Mutating a nanobody against a Microvirga DUF6894 protein

The surface this nanobody covers is a patch of beta strands and adjoining loops on a DUF6894 domain-containing protein from Microvirga. Every structure and outcome described here is a computational prediction, and none comes from an experiment.

Target sequence: MPRFFVHVRSNGHCWSYDEFGLDFPDVETARRRTLRAAHDLIGVFAARGQDPRDHAVEIENEAGEVVWHMPFSELFLRDL

Starting nanobody: DVQLVESGGGVVQPGGSLRLSCVASGYTISYLFMGWYRQAPGKEREKVAHINVDGKTRYADSAKGRFTISRDESKNTVYLQMNSLRPEDTAAYYCRARDARSFDSYWGQGTLVTVSS

In silico complex, binder last:
Amino acid sequence: MPRFFVHVRSNGHCWSYDEFGLDFPDVETARRRTLRAAHDLIGVFAARGQDPRDHAVEIENEAGEVVWHMPFSELFLRDL
Amino acid sequence: DVQLVESGGGVVQPGGSLRLSCVASGYTISYLFMGWYRQAPGKEREKVAHINVDGKTRYADSAKGRFTISRDESKNTVYLQMNSLRPEDTAAYYCRARDARSFDSYWGQGTLVTVSS
């Protein structure tokens, strides 16, 4: 089962680097799981007085290839 | 920008050892996530080993117990010690760095390892 790494980046700073990853059957499953987690993170950013729109999330595969990238600003402009 | 130069590849018999080196320039490795990847002919590239900015290491199952990633900050260099080499370890080996702040990714040119009788 392929492994995916989910990283969260903040305005040129590392917020969270996923060194362990999680196994998913495909990138689509990893993306859906990541979107759910991104929604949960909005509350965390707000609680810390941070603007979630300054952050982004990415999914990296085992080859070191970025297979999905999403700025959190897109969560506020579009339905999930 | 970070530049990475690998060396230490070559031809070795099964059971042999090689040490790969990756010299970084343009930035200190203290702020880089460093790793080794490999790509065998006809296969997708795969992670082999990883060392975090705090020095913690992780290995792919295929490398665990045989390979050791390490770094020498005074030489701005990351190493991969490969022991008990097998024919299936034959691949191009690539050093990769990621900036811990920007997540920008940098790749070396690769060094070829051939394990053959």
């Amino acid at each position: 089962m392929p492994r995916f790494f989910v990283h969260v980046r903040s305005n040129g700073h590392c917020w969270s680097y996923d060194e362990f990853g999680l196994d998913f059957p495909d990138v689509e499953t990893a993306r859906r799981r990541t979107l759910r987690a991104a929604h949960d993170l909005i509350g965390v950013f707000a609680a810390r007085g941070q603007d979630p729109r300054d952050h982004a999330v990415e999914i990296e595969n085992e080859a070191g290839e970025v297979v999905w990238h999403m700025p959190f600003s897109e969560l506020f402009l579009r339905d999930l | 920008d970070v530049q990475l130069v690998e060396s230490g590849g070559g031809v070795v018999q099964p059971g042999g050892s090689l040490r790969l080196s990756c010299v970084a320039s343009g930035y200190t490795i203290s702020y880089l996530f460093m790793g080794w990847y490999r790509q065998a002919p006809g296969k997708e590239r795969e992670k082999v080993a990883h060392i975090n900015v705090d020095g913690k290491t992780r290995y792919a199952d295929s490398a665990k117990g045989r390979f050791t990633i390490s770094r020498d900050e005074s030489k701005n260099t990351v190493y991969l010690q490969m022991n008990s080499l097998r024919p299936e370890d034959t691949a191009a080996y690539y050093c990769r760095a990621r900036d811990a702040r920007s997540f920008d990714s940098y790749w070396g040119q690769g060094t070829l390892v051939t394990v053959s009788s």

Numbering runs sequentially along each chain and follows no antibody scheme. Mutations always refer to the binder, and each trial is made on, and compared with, the best design so far, the incumbent. The first incumbent is the starting nanobody, which cannot be placed on the target with confidence.

The first trial is R58Y+R98K+F103N, and with these mutations binding is likely to be poorer. They put an aromatic ring into CDR2 and remove one from CDR3, where an arginine also becomes lysine. Neither design docks convincingly, so no contact explains the loss.

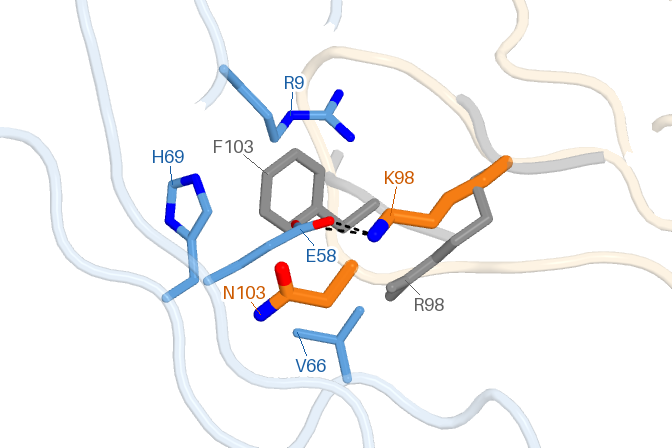
F103N and R98K near target Arg9, Glu58, Val66 and His69, with the old binder laid onto the new pose, old side chains gray, new ones orange and target residues blue. Only one of the repeated predictions is pictured each time, with dashes for its possible hydrogen bonds; some don't hold up in repeat predictions, and the text doesn't count them.

The binder with R101I is predicted to be a weaker hit than the incumbent. A long, charged CDR3 side chain becomes a branched hydrophobic one, but the placement stays too uncertain to say why that hurts.

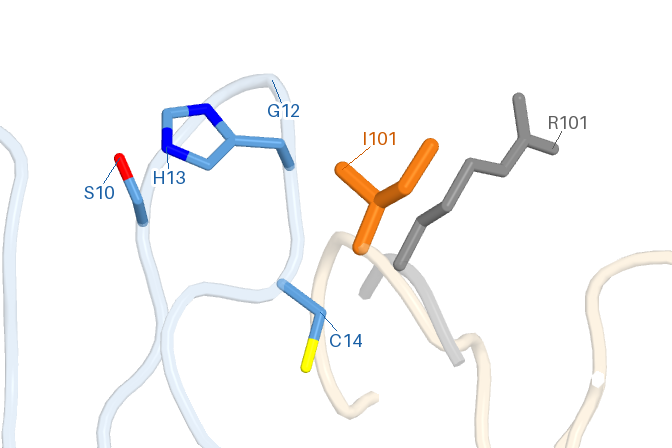
R101I beside target Ser10, Gly12, His13 and Cys14.

For F103Y, predicted affinity is compromised. The mutation only adds a hydroxyl to a CDR3 ring, and again there is no dependable interface to interpret.

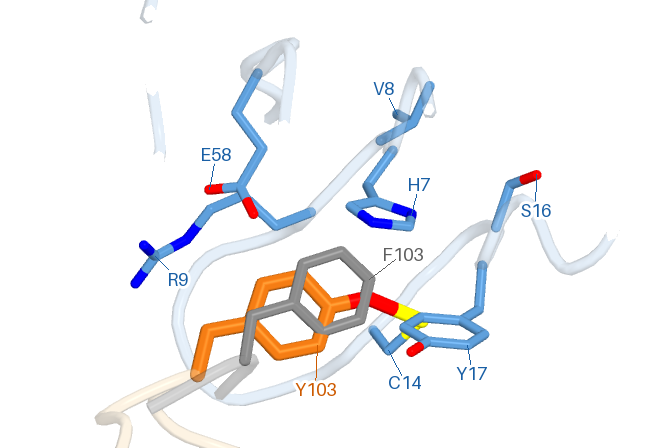
F103Y among target His7, Arg9, Cys14, Tyr17 and Glu58.

Here A100W lowers predicted binding. Tryptophan adds a great deal of bulk to CDR3 without settling the binder on the target, and the starting design stays.

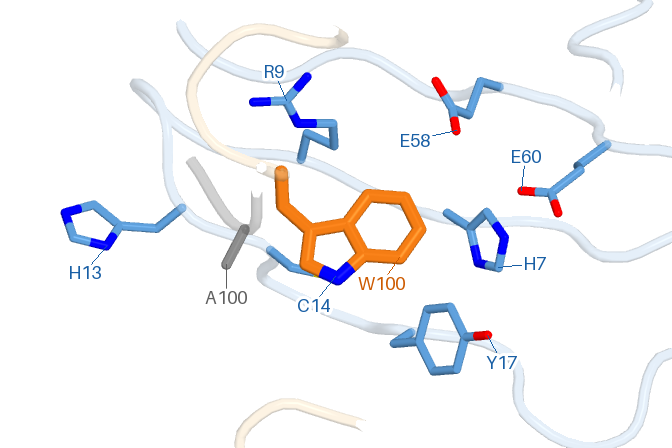
A100W near target Arg9, His13, Cys14 and Tyr17, with the old binder laid onto the new pose.

If F33I+R58I+F103M is made, binding is likely to be better, and a credible pose appears. In CDR1, Ile33 rests against target Tyr17; in CDR2, Ile58 lies on target Glu19 and Phe20; and in CDR3, Met103 reaches target His7, Arg9, Cys14 and Tyr17. Aliphatic side chains plausibly fit well against these rings and the nonpolar stems of the charged residues, though no single mutation can take the credit. All three are carried forward.

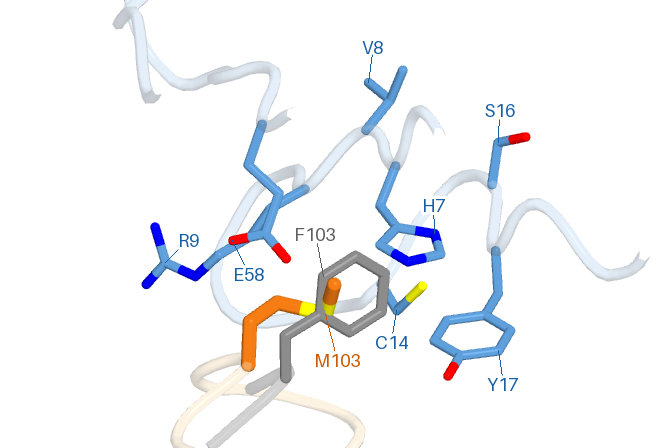
F103M among target His7, Val8, Arg9, Cys14 and Tyr17.

With R101L, the binder is predicted to be a weaker hit. The binder's Arg101 lies against target Gly12 and His13, and with leucine the pose becomes unreliable. Isoleucine also did poorly here, suggesting that this position dislikes a purely hydrophobic side chain.

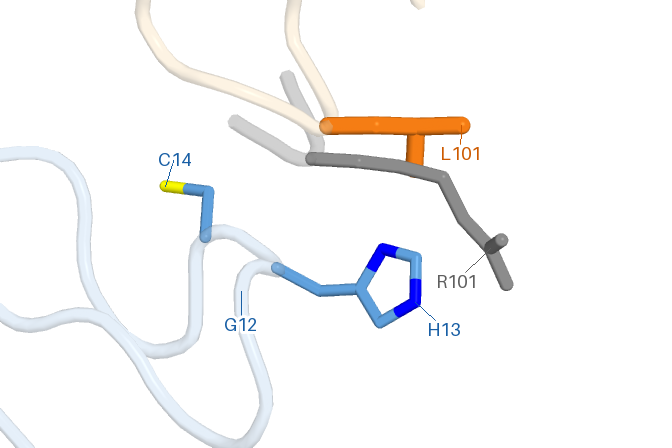
R101L beside target Gly12, His13 and Cys14.

Predicted affinity for S105R is improved. In CDR3, Ser105 makes no lasting contact, whereas arginine reaches target Val66. Elsewhere, the binder's Arg96 gains a hydrogen bond to target Tyr17 and stops packing against Gly64. The binder's Arg101 backbone and Met103 engage target Trp15, while Met103 leaves target Arg9 and Ala100 loses its backbone bond to target Cys14. The gain may come from the longer reach or from this rearrangement, and Arg105 joins the incumbent.

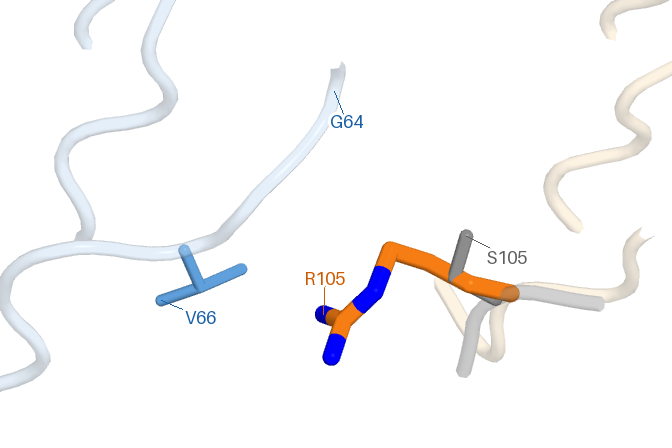
S105R with target Gly64 and Val66.

Here S102L sharply lowers predicted binding. The binder's Ser102 only grazes target Trp15, yet leucine leaves the complex without a trustworthy pose. So slight a contact does not explain the loss; perhaps this part of CDR3 needs a small residue to hold its shape.

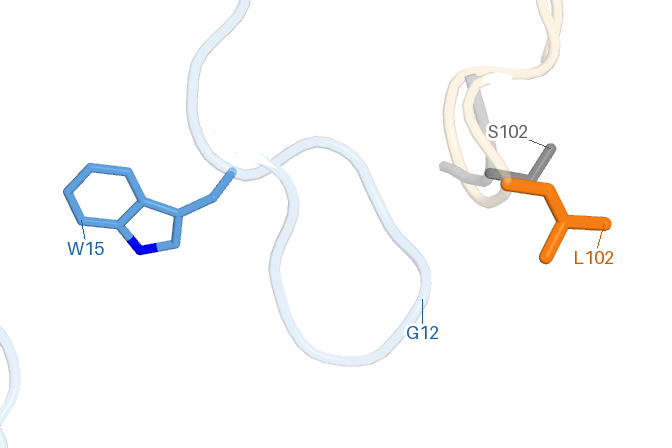
S102L near target Gly12 and Trp15.

If R98K is made, binding is likely to be far poorer. The binder's Arg98 forms salt bridges with target Glu58 and Glu60, and the lysine variant cannot be docked reliably. Positive charge alone is evidently not enough, and the broad, flat end of arginine may matter.

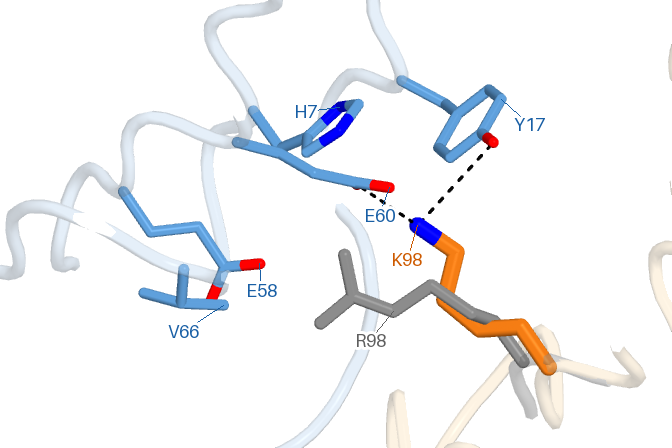
R98K near target His7, Tyr17, Glu58 and Glu60.

The binder with R96Y is predicted to be a much weaker hit. In CDR3, Arg96 forms a salt bridge with target Glu60 and hydrogen bonds to target Tyr17 and the Gly64 backbone. With tyrosine, confidence in the pose is lost, probably because one neutral hydroxyl cannot replace a charged group that serves several partners.

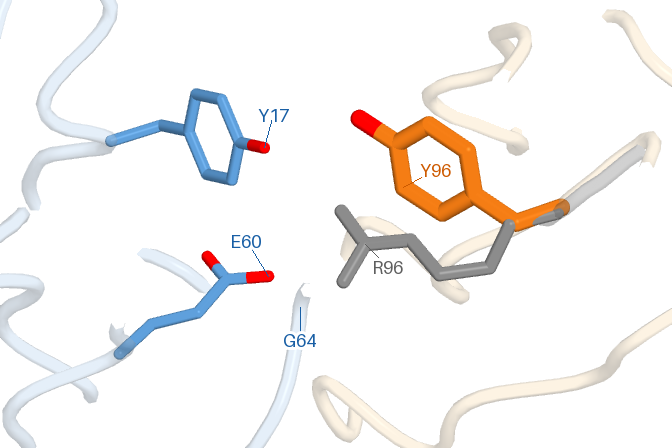
R96Y with target Tyr17, Glu60 and Gly64.

For R98F, predicted affinity is improved. The salt bridges from this position to target Glu58 and Glu60 go, and the ring settles against target Cys14 and Tyr17. The binder's Ala100 regains its backbone bond to target Cys14, while the Ser102 backbone and Met103 engage target Arg9. The Trp15 contacts and the packing of Met103 on target His7 are lost. Since lysine fared so badly, a flat side chain seems to count for more here than charge. Phe98 is kept.

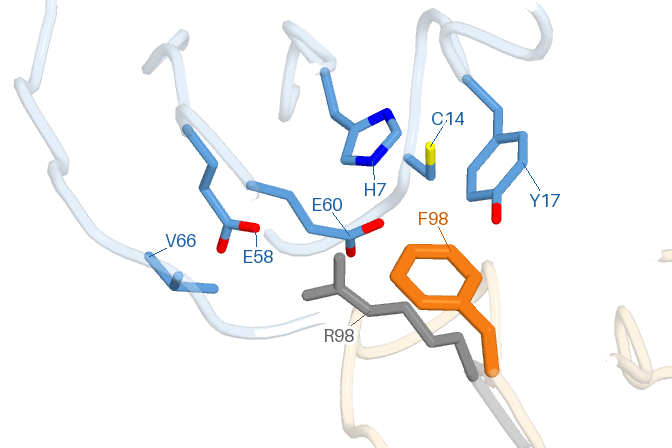
R98F among target Cys14, Tyr17, Glu58 and Glu60.

Here R101Q keeps predicted binding about steady. The binder's Arg101 makes a backbone hydrogen bond to target His13, while glutamine only brushes Gly12 and His13. Set beside the isoleucine and leucine results on earlier designs, this suggests that polarity is useful and charge optional. The incumbent keeps its arginine.

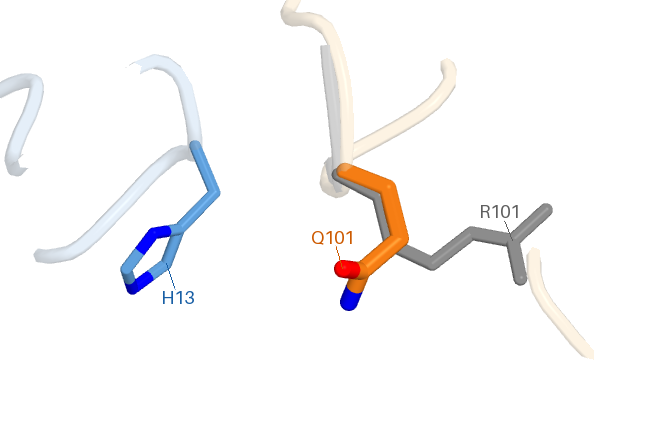
R101Q beside target His13.

If I58V is made, binding is likely to be comparable. Valine lies on target Glu19 and Phe20 just as isoleucine does, so the extra carbon appears to add little. Ile58 stays.

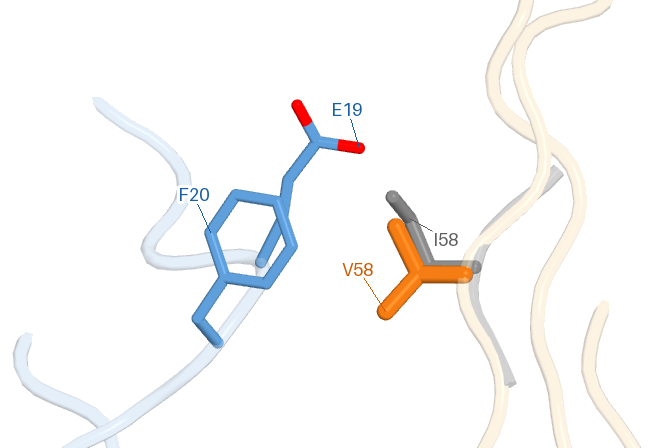
I58V against target Glu19 and Phe20.

With I58G, the binder is predicted to be a weaker hit. Glycine has no side chain to lay on target Glu19 and Phe20, and the binder's His50 also stops packing on target Tyr17. New contacts from the binder's Arg101 backbone to target His13 and from Met103 to target His7 do not compensate. Some nonpolar bulk seems necessary here.

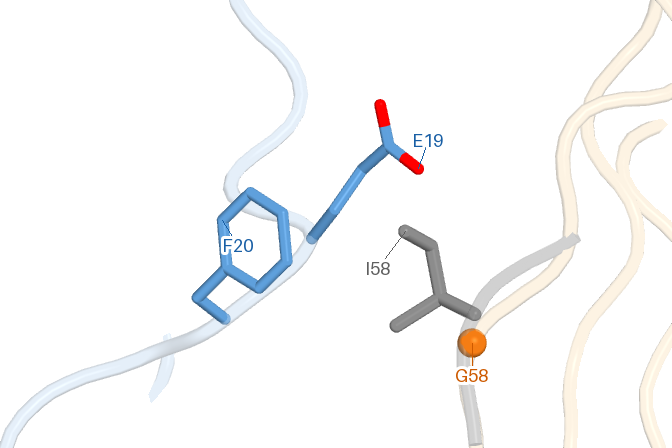
I58G with target Glu19 and Phe20.

Predicted affinity for I33Q is compromised. Glutamine still touches target Tyr17, but the binder's His50 loses its hydrogen bond and packing with target Glu19, and the Ser102 backbone lets go of target Arg9. A flexible, polar side chain probably seats against the ring less firmly than isoleucine, loosening other contacts.

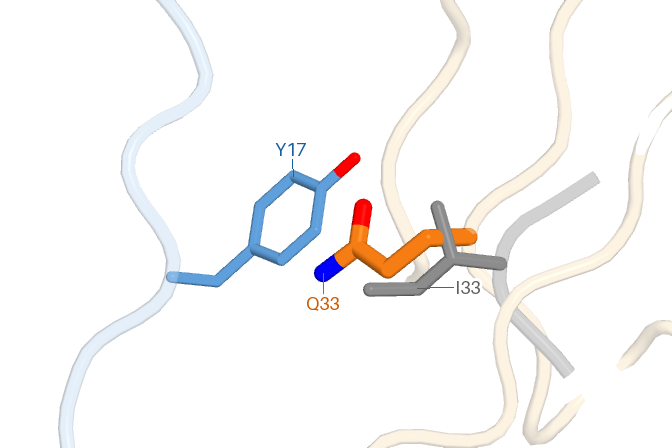
I33Q against target Tyr17.

Here A100I raises predicted binding. Alanine and isoleucine make the same backbone-to-backbone hydrogen bond with target Cys14, so the contacts do not account for the gain. Beta-branched residues favor an extended backbone, which might steady this pairing in a way the earlier tryptophan would not. Ile100 enters the incumbent.

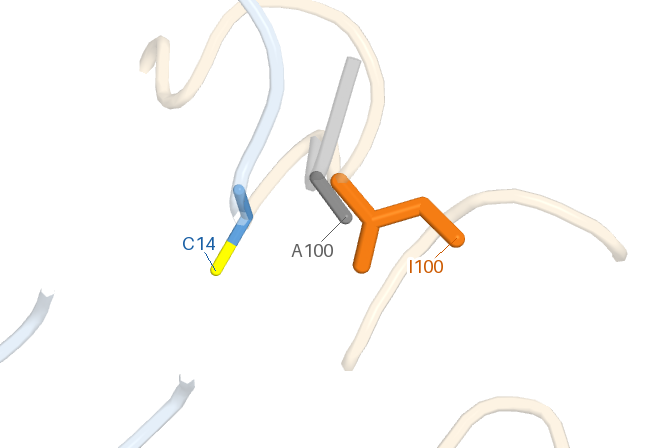
A100I beside target Cys14.

If F98L is made, binding is likely to be poorer. Leucine keeps the contact with target Tyr17 but loses Cys14, and new packing by the binder's Ile100 on target Cys14 and Met103 on target His7 does not make up for it. This again points to the value of a broad, flat side chain.

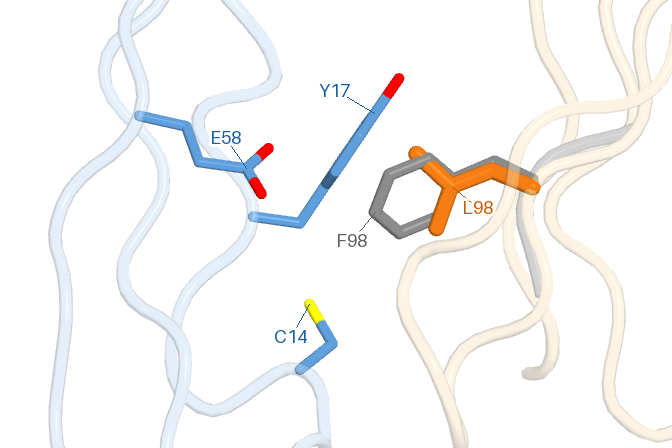
F98L near target Cys14, Tyr17 and Glu58.

The binder with S102E is predicted to be a weaker hit. Its Ser102 bonds through the backbone to target Arg9, whereas glutamate only skims target Arg9 and Gly12 and forms no salt bridge. As with leucine, a larger side chain may disturb the loop.

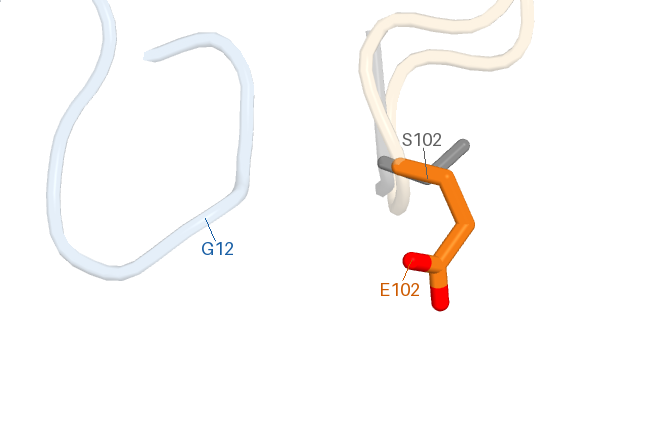
S102E near target Gly12.

For I33W+I100V+S102A, predicted affinity is badly compromised. In the incumbent, these positions supply packing on target Tyr17 and backbone bonds to target Cys14 and Arg9; the mutant has no convincing pose. Crowding by tryptophan is conceivable, but the three effects cannot be separated.

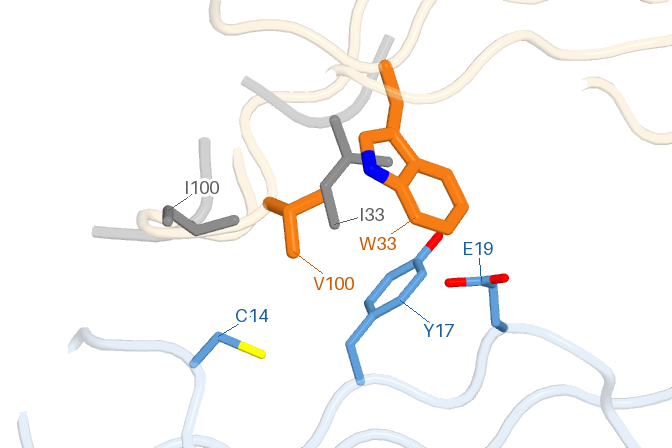
I33W and I100V near target Cys14, Tyr17 and Glu19.

The best design overall carries F33I+R58I+R98F+A100I+F103M+S105R. It is predicted to bind far better than the starting nanobody, although its modelled interface is only moderately certain.

Final nanobody: DVQLVESGGGVVQPGGSLRLSCVASGYTISYLIMGWYRQAPGKEREKVAHINVDGKTIYADSAKGRFTISRDESKNTVYLQMNSLRPEDTAAYYCRAFDIRSMDRYWGQGTLVTVSS

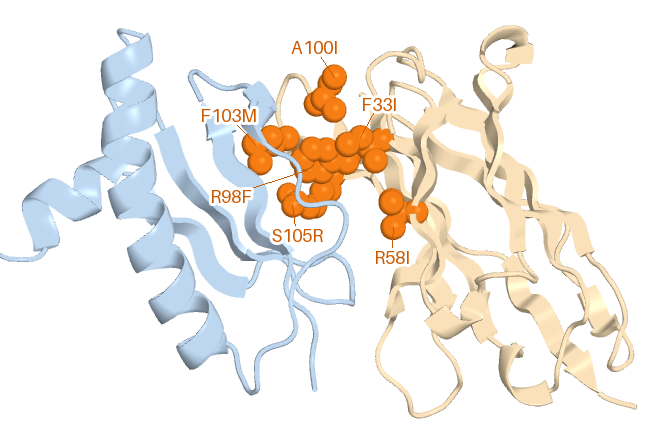
The whole final complex, with the target pale blue, the binder pale orange and the side chains that differ from the start as orange spheres.

On this target, the predictions favor nonpolar packing around Cys14, Tyr17 and Phe20. On the binder, that means isoleucine at 33, isoleucine or valine at 58, and phenylalanine at 98. Met103 spreads over target Val8, Arg9, His13, Cys14 and Glu58, though its contribution is never isolated. CDR3 also grips through its backbone, at target Cys14 and Arg9, and does best with isoleucine at 100, a polar residue at 101 and serine at 102.

The target's acidic residues are met by polar partners. The binder's Arg96 ties together target Tyr17, Glu60 and Gly64, and in the final model Arg105 pairs with target Glu58 and Glu60, the former partners of Arg98. The binder's His50 and Asn52 hydrogen-bond to target Glu19, while framework Tyr37, Arg45, Lys47 and Trp107 hold the target loop from Glu62 to Glu65; none of these is tested by mutation.

The predictions argue against glutamine at binder position 33, glycine at 58, tyrosine at 96, lysine or leucine at 98, aliphatic residues at 101 and larger side chains at 102. Tryptophan at 100 and tyrosine at 103 also look unfavorable, though only on a design with no settled pose.